Interviewer: The target is the molecular chaperone DnaJ from Bacillaceae, possibly just one domain of it: MGICRDCFDGKIYDEHHQQYENLDREIIRLTEVSHFSYEEAFKRAIRLYPAVKNCPECNGTGKIGD

The starting antibody Fv, numbered sequentially along each chain, is: VH: QVQLQQPGSELVRPGASVKLSCKASGYDVDPGAMHWVKQRPGQGLEWIGNIDLEEGDANYNEKFKRKATLTVDTSSNTAYMELSSLTSEDSAVYFCTVYGLYYWGQGTSVTVSS VL: DVVMTQTPLSLPVSLGDQASISCRSSQSFSPRDGLINLHWYLQKPGQSPKLLIYKVKIRFSGVPDRFSGSGSGTDFTLKISRVEAEDLGVYFCSQKLGGLTTFGGGTKLEIK

In silico complex, binder last:
């Protein structure tokens, strides 16, 4: 049982979502201007722009190895 | 669609300074930081630094810390890079770029000649 | 300092060939660190770089599907399935780690 390394807690970008560009740009802003880590930037940005889908590697669980 | 306007060329003397501009327009979300990139003729790309277009905080590649000074005029959405103590090694095209280097200006060709 | 090593330096092709360009980072990326900010650009003579692929494998708007990106860890590849005349130029990779951006040295795609 391990943490899925392809996603953040089972979530990945949905590049077909109408808010995807806003999510991507907000993450860029948070990391470049506010100096958040990518993990923290992702967590903050998805609250504003939830352009995410379940990770296919772990089926949204965030865990693998069973 | 974001557009970055840069002057086409600058001819300057050794030992002088030059201030290059990059005006951002046409964006629908905050583009974040403005980055500056140097390219000598026939050479690769070097990242100089970036500046927050809203608050003016700048970060520099250590190689350029004594060469370049980044500023911004938020009222006109124009970023500036001043290059000081110019030598022939500063002759290059200087690009501005935004959205984490997604969109690029056309570059300003700086020629330092005696 | 992170070093990006790009190979080959020159890649002669005939139109319609497949092409493959490699970029290697001196530091390993973890996919869970989120977004691998490894991007690919094409620069034609006299032009600015144009973004082709961002975050390893995502095609930028308007980029034909003959361009694809892959890789993980330290090794990344850009592939062109059928080279067209408009694809000729110099390809660069870039990465962003710790607030610093570095570029590969470039690969010139040219007619043999």
């Amino acid at each position: 049982m391990g943490i899925c390394r392809d996603c953040f807690d089972g979530k990945i970008y949905d590049e077909h979502h109408q808010q995807y560009e806003n999510l991507d740009r907000e993450i860029i802003r948070l990391t470049e201007v506010s100096h958040f880590s990518y993990e923290e930037a992702f967590k903050r940005a998805i609250r504003l722009y939830p352009a995410v889908k379940n990770c296919p590697e772990c089926n949204g669980t965030g865990k693998i190895g069973d | 669609q974001v557009q970055l306007q840069q002057p086409g060329s600058e001819l300057v003397r050794p030992g002088a300074s030059v201030k290059l501009s990059c005006k951002a327009s046409g964006y629908d979300v905050d583009p974040g930081a403005m980055h500056w990139v140097k390219q000598r003729p026939g050479q690769g790309l070097e990242w100089i630094g970036n500046i927050d277009l809203e608050e003016g905080d700048a970060n520099y590649n250590e190689k350029f810390k004594r060469k370049a000074t980044l500023t911004v005029d938020t009222s006109s959405n124009t970023a500036y890079m001043e290059l000081s103590s110019l030598t022939s090694e500063d002759s290059a095209v200087y690009f501005c770029t935004v959205y984490g280097l997604y969109y690029w200006g056309q570059g300003t060709s700086v020629t330092v000649s005696s | 300092d992170v070093v990006m090593t790009q190979t080959p330096l020159s890649l002669p092709v005939s139109l319609g060939d497949q092409a493959s360009i490699s970029c290697r980072s001196s530091q390993s990326f973890s996919p869970r660190d989120g977004l691998i900010n490894l991007h690919w650009y094409l620069q034609k003579p006299g032009q600015s770089p144009k973004l082709l692929i961002y975050k390893v494998k995502i095609r930028f708007s308007g980029v034909p599907d003959r361009f694809s990106g892959s890789g993980s860890g330290t090794d990344f590849t850009l592939k062109i399935s059928r080279v067209e005349a408009e694809d000729l130029g110099v390809y660069f990779c870039s990465q962003k780690l710790g607030g610093l951006t570095t570029f590969g040295g470039g690969t010139k795609l040219e007619i043999k």

Designer: All structures and binding effects here are predictions from modelled interfaces, not measurements.

Interviewer: Tell me whether the VL R32Y variant gains or loses affinity for the target.

Designer: It gains predicted affinity and becomes the parent. In CDR-L1, Arg32 touches the target's Ile3 and Arg5 and forms a salt bridge with Glu39. Tyrosine gives up that bridge but rests against Ile3, Cys7 and Phe8, a nonpolar patch that probably suits a ring better. The backbone hydrogen bond to target Arg5 passes to VL Pro31 and Asp33.

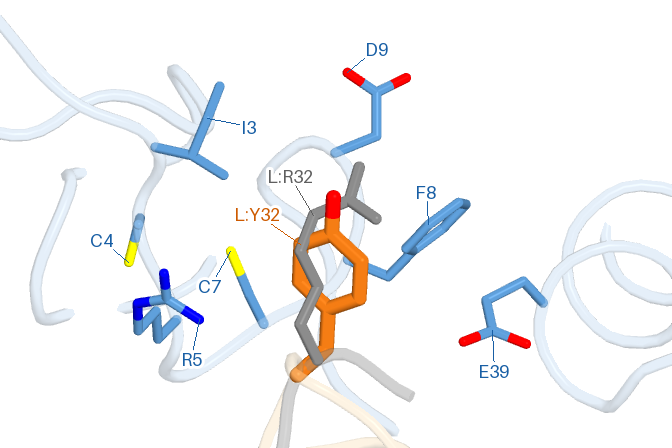
VL R32Y near target Ile3, Cys7, Phe8 and Glu39, with the old side chain gray, the new one orange and target residues blue. Only one of the repeated predictions is pictured each time, with dashes for its possible hydrogen bonds; a bond that most other predictions lack is treated as absent in the text.

Interviewer: How would you describe the impact of VL P31E on binding?

Designer: Negative, the prediction says, so the parent keeps proline. Both residues make the same backbone hydrogen bond to target Arg5, and the glutamate forms no salt bridge here. The contacts don't explain the drop.

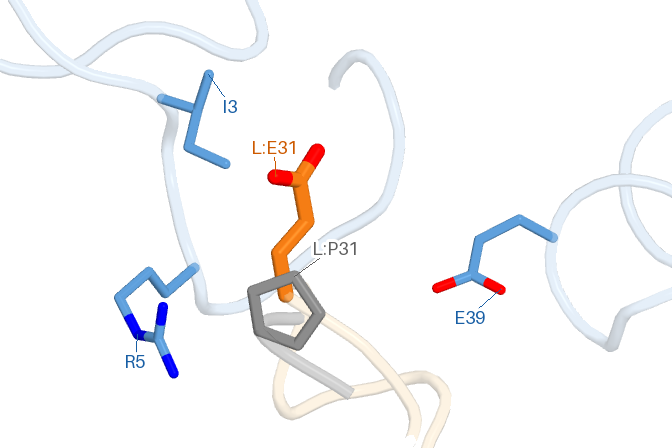
VL P31E with target Ile3, Arg5 and Glu39.

Interviewer: Does the variant with VL D33K and G34I bind less well than the parent?

Designer: No, it is predicted to bind better, and both substitutions carry forward. VL Asp33 sits near the like charge of target Asp6, whereas lysine makes a salt bridge there and keeps the backbone bond to Arg5. VL Gly34 only grazes the surface, while isoleucine nestles among the target's Cys7, Phe8, Ile12, Tyr13 and Phe42, with a backbone hydrogen bond to Tyr13. Relieving repulsion and filling a hydrophobic pocket could both help, but their shares can't be separated.

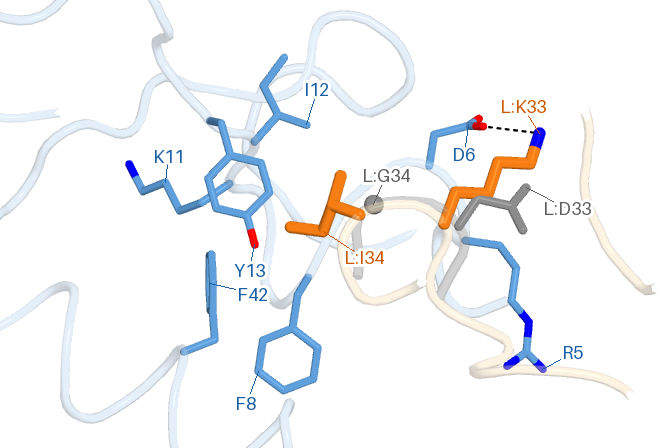
VL D33K and G34I with target Arg5, Asp6, Phe8, Ile12, Tyr13 and Phe42.

Interviewer: Does combining VH Y102G with VL I34A gain or lose affinity?

Designer: It loses a great deal of predicted affinity, and the parent stands. VH Tyr102, in CDR-H3, hydrogen-bonds to target Asp24 and lies against Ile28, while glycine makes no lasting contact. VL Ala34 retains only Cys7 from the isoleucine's pocket. Stripping two well-seated side chains probably explains the loss, though neither can be singled out.

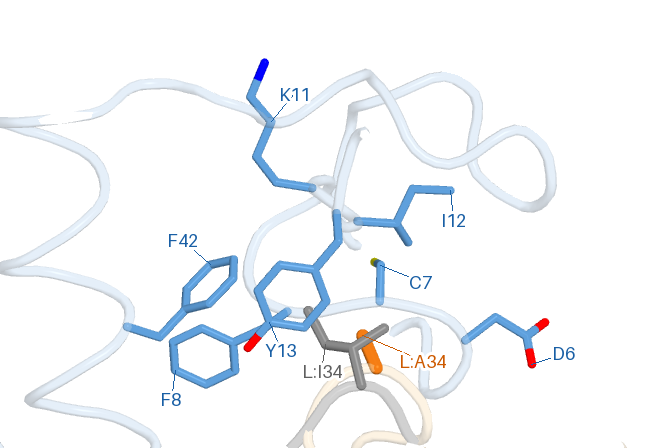
VL I34A with target Cys7, Phe8, Ile12, Tyr13 and Phe42.

Interviewer: What is the impact of VH G32Q?

Designer: Negligible in the model, so glycine stays. This CDR-H1 position skims target Val33. Glutamine also reaches toward Arg25, Ile28 and Arg29, but engages none of them firmly.

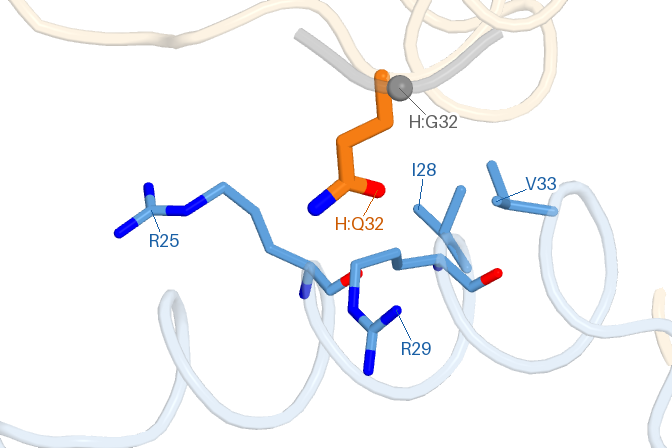
VH G32Q with target Arg25, Ile28, Arg29 and Val33.

Interviewer: Does the variant with VH Y99R, VL P31E and VL N37M bind less well than the parent?

Designer: No, its predicted binding is better, making it the new parent. VH Tyr99, in CDR-H3, simply leans on target Arg25. Arginine keeps that contact, despite the like charge, and adds a salt bridge to Asp24 and a hydrogen bond to the Glu21 backbone. VL Met37 lies against target Tyr38, as the asparagine does.

VL Glu31 now forms a salt bridge with target Arg5, where proline only packs. P31E is unfavorable in the earlier parent, so its effect may depend on neighbors, perhaps VL Lys33 replacing an acid. No single substitution can take the credit.

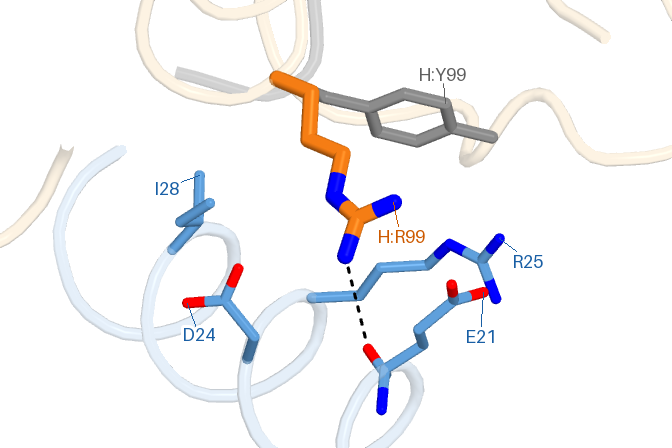
VH Y99R with target Glu21, Asp24, Arg25 and Ile28.

Interviewer: Tell me whether VL L35F gains or loses affinity.

Designer: Neither; predicted affinity is about the same, and leucine stays. In CDR-L1, it already covers the target's Phe8, Tyr38, Glu39 and Phe42, and the larger ring finds no additional partner.

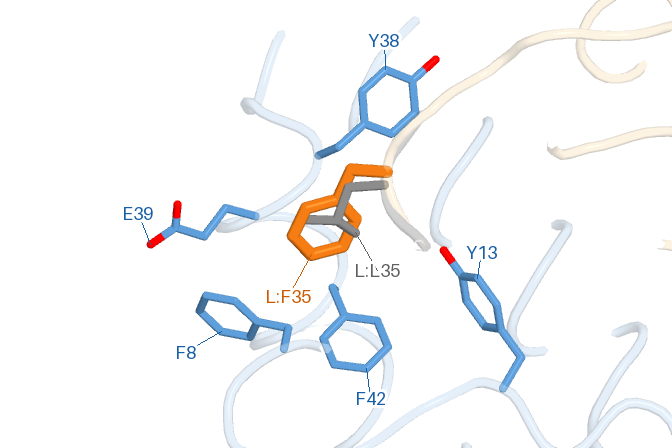
VL L35F with target Phe8, Tyr38, Glu39 and Phe42.

Interviewer: How does pairing VH L53P with VL L35F affect binding?

Designer: Negligibly, by prediction, so neither is kept. VH position 53, in CDR-H2, has no stable hold on the target as leucine or proline. VL Phe35 meets the same partners as leucine.

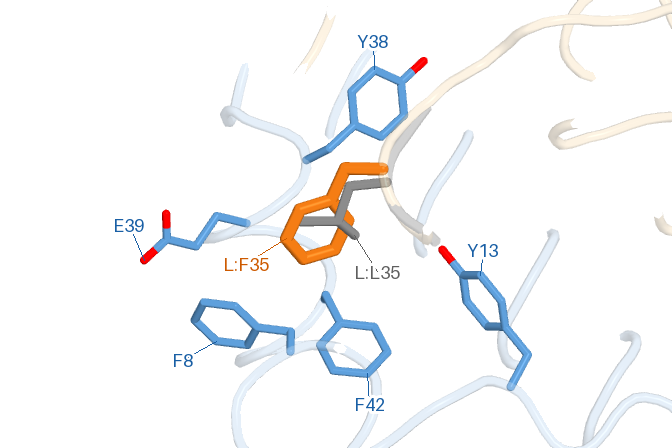
VL L35F beside target Phe8, Tyr38 and Phe42.

Interviewer: Do VH L53P, VL L35F and VL G99L together bind less well than the parent?

Designer: No, about as well in the model, and the parent remains. In CDR-L3, Leu99 reaches target His35, which glycine does not. The other two positions behave as before, while VL Tyr32 loses touch with target Glu39 and VL Ile58 with Glu15.

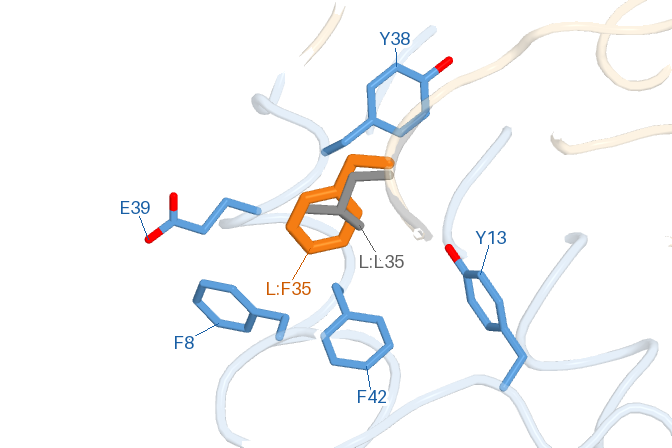
VL L35F with target Phe8, Tyr13, Tyr38 and Phe42.

Interviewer: With just VL L35F and G99L, is affinity gained or lost?

Designer: Neither; computed affinity holds level, and the pair is set aside. VL Leu99 now touches target Glu32 as well as His35, and VL Phe35 keeps the leucine's contacts. Those polar partners may offer Leu99 little hydrophobic benefit.

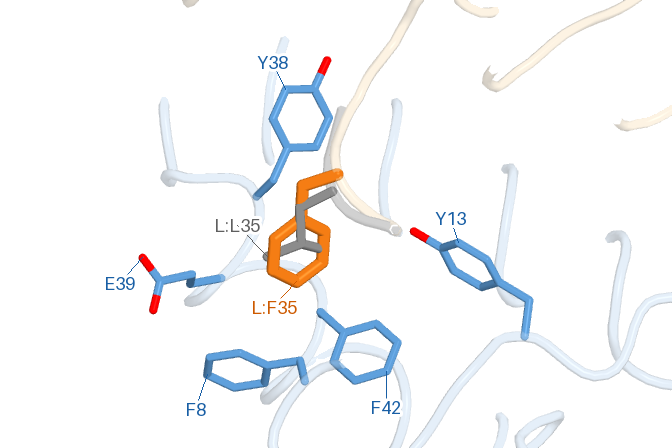
VL L35F near target Phe8, Tyr38, Glu39 and Phe42.

Interviewer: How would you describe the impact of VL L35T?

Designer: Negative, according to the prediction, so leucine is retained. Threonine still touches target Tyr38 and Glu39 but no longer reaches Phe8 or Phe42, and a new hydrogen bond from VL Ser30 to Glu39 apparently fails to compensate. Since phenylalanine is tolerated, the position seems to need a large nonpolar side chain.

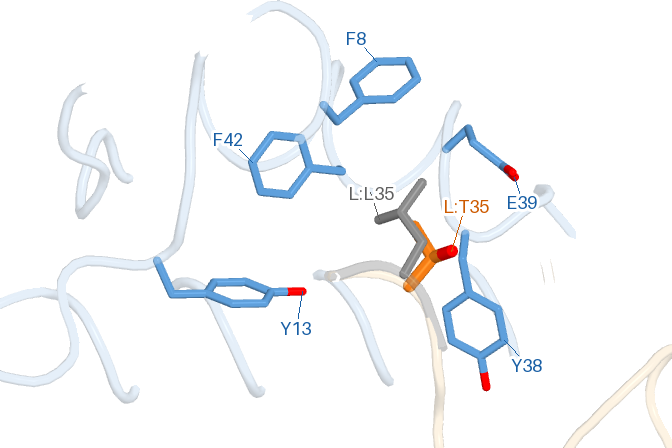
VL L35T with target Phe8, Tyr38, Glu39 and Phe42.

Interviewer: Does the variant with VH D52N, VH Y102F and VL E31G bind less well than the parent?

Designer: Yes, less well by prediction, and all three are dropped. VH Asn52, in CDR-H2, touches target Val33 just as aspartate does. Without the hydroxyl, VH Phe102 loses the hydrogen bond to target Asp24 and also slips off Ile28. VL Gly31 gives up the salt bridge to target Arg5. The lost polar contacts are plausible causes, but neither is isolated.

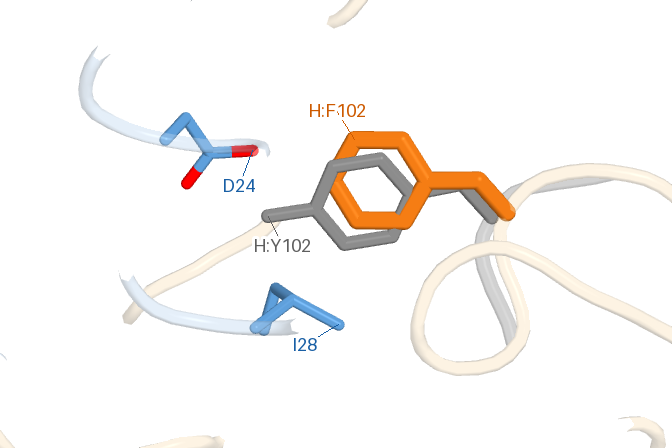
VH Y102F with target Asp24 and Ile28.

Interviewer: Does VL G99L alone gain or lose affinity?

Designer: Neither; modelled affinity is essentially unchanged, and glycine stays. Leucine again adds contact with target His35, which shows that touching more of the target need not improve a design.

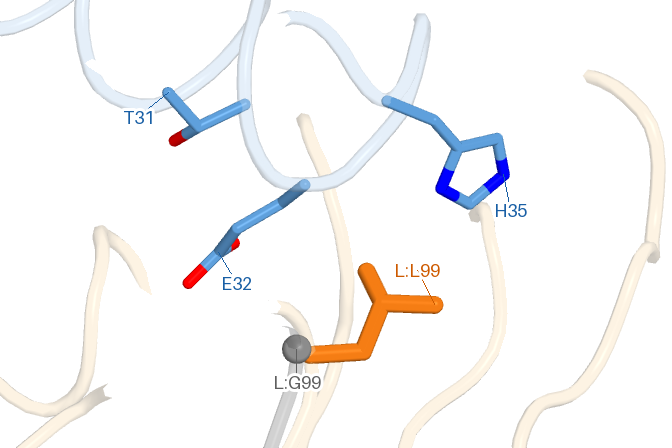
VL G99L with target Thr31, Glu32 and His35.

Interviewer: What is the impact of VH V29S with VL L35F?

Designer: Negligible, the model suggests, so the parent is unchanged. VH Val29, in CDR-H1, has no persistent contact in this parent, and serine merely brushes target Arg25. VL Phe35 again covers the same patch as leucine.

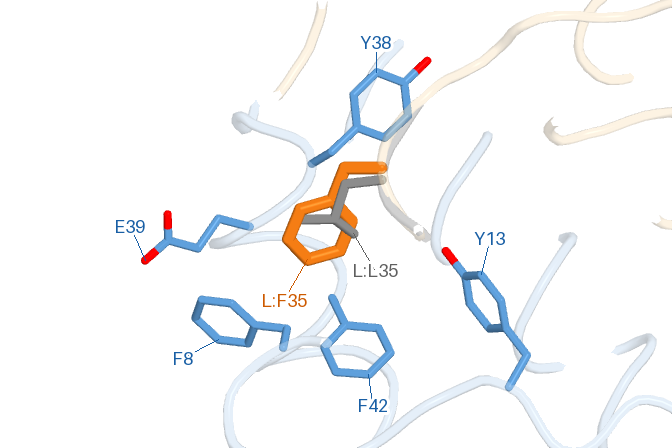
VL L35F alongside target Phe8, Tyr38, Glu39 and Phe42.

Interviewer: Does the VL K57S variant bind less well than the parent?

Designer: No, it is predicted to bind about as well, and lysine stays. Neither residue engages the target from this CDR-L2 position, so the charge seems dispensable.

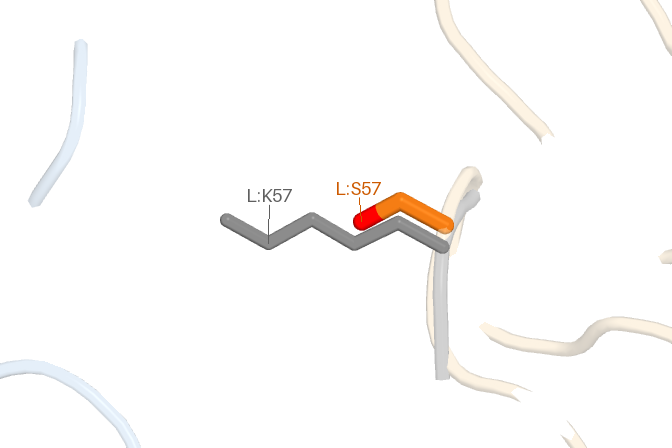
VL K57S, with no target residue close enough to draw.

Interviewer: Tell me whether VH D28T gains or loses affinity.

Designer: Neither, in the prediction, so it isn't adopted. Asp28, in CDR-H1, forms a salt bridge with target Arg25 in the starting design but has no regular contact in this parent. Threonine just grazes Arg25. A new salt bridge from VH Arg99 to target Glu21 brings no evident gain.

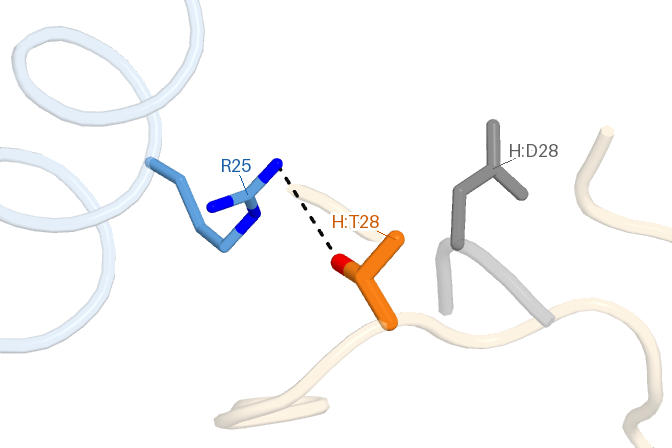
VH D28T with target Arg25.

Interviewer: How does VH V29S alone affect binding?

Designer: Its predicted effect is negligible, and valine stays. Neither side chain holds onto the target here. Neighboring VH Asp30 picks up contact with target Arg29, without apparent benefit.

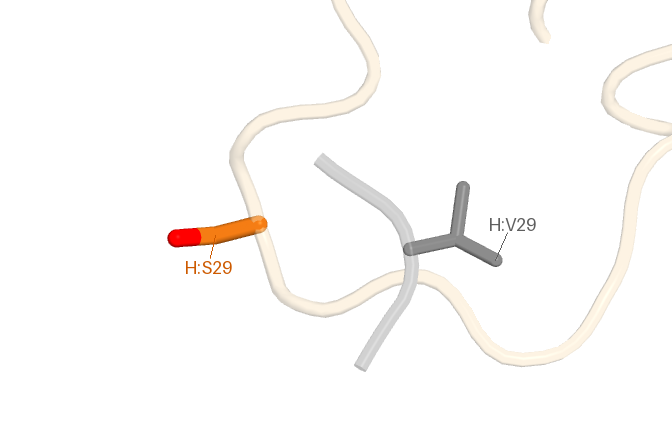
VH V29S, with the old binder laid onto the new pose and no target residue close enough to draw.

Interviewer: Does the variant with VL Y32F and L35F bind less well than the parent?

Designer: No, about as well in the model, so the parent is kept. VL Phe32 loses the tyrosine's contact with target Glu39 but stays on Ile3 and Phe8, while VL Phe35 matches the leucine's contacts. At position 32, the ring appears to matter more than the hydroxyl.

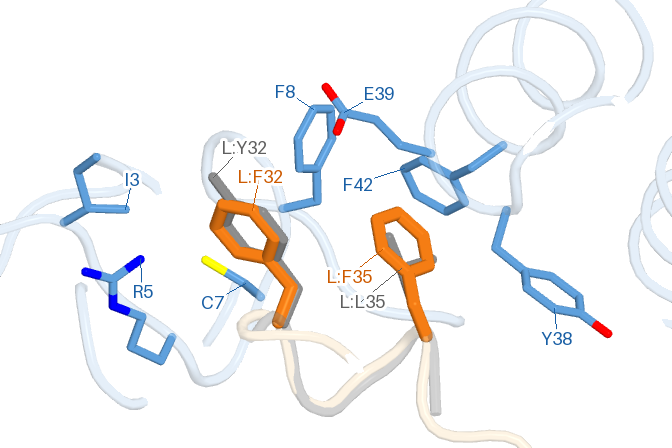
VL Y32F and L35F with target Ile3, Phe8, Tyr38, Glu39 and Phe42.

Interviewer: Which design is best overall?

Designer: The one carrying VH Y99R and VL P31E, R32Y, D33K, G34I and N37M. It is predicted to bind far better than the start, with a confidently modelled interface: VH: QVQLQQPGSELVRPGASVKLSCKASGYDVDPGAMHWVKQRPGQGLEWIGNIDLEEGDANYNEKFKRKATLTVDTSSNTAYMELSSLTSEDSAVYFCTVRGLYYWGQGTSVTVSS VL: DVVMTQTPLSLPVSLGDQASISCRSSQSFSEYKILIMLHWYLQKPGQSPKLLIYKVKIRFSGVPDRFSGSGSGTDFTLKISRVEAEDLGVYFCSQKLGGLTTFGGGTKLEIK

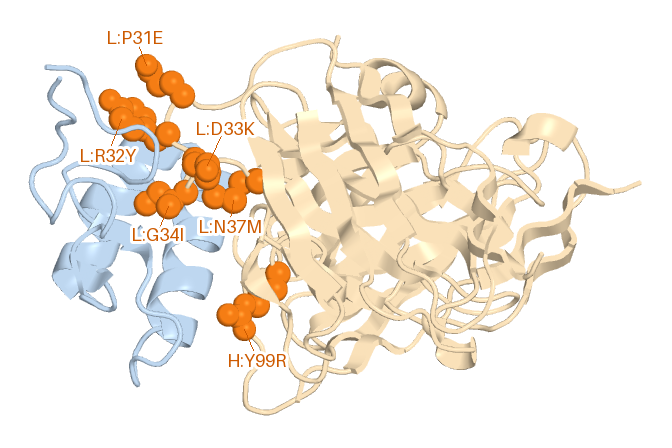
The final complex, with the target pale blue, the binder pale orange and side chains that differ from the start as orange spheres.

Interviewer: What does this target want from a binder?

Designer: The predictions favor a CDR-L1 that covers the hydrophobic surface around target Phe8 and Phe42, with an aromatic ring at VL 32, isoleucine at VL 34, and leucine or phenylalanine at VL 35. Beside these, VL Glu31 and Lys33 complement target Arg5 and Asp6, though the glutamate seems to depend on its surroundings.

On the helical face, the favored design meets target Asp24 with positive charges from VH Arg99 and VL Lys55, plus a hydrogen bond from VH Tyr102. VH His35 and VL Lys96 engage target Glu32, and VL Tyr54 binds against Tyr20, though these inherited contacts aren't tested by substitution.

The substitutions tried at VH 28, 29, 32 and 53 and VL 57 and 99 offer little. The predictions argue against a small polar residue at VL 35 and, from combined substitutions only, against shrinking VL Ile34 or giving up the polar contacts of VH Tyr102 and VL Glu31.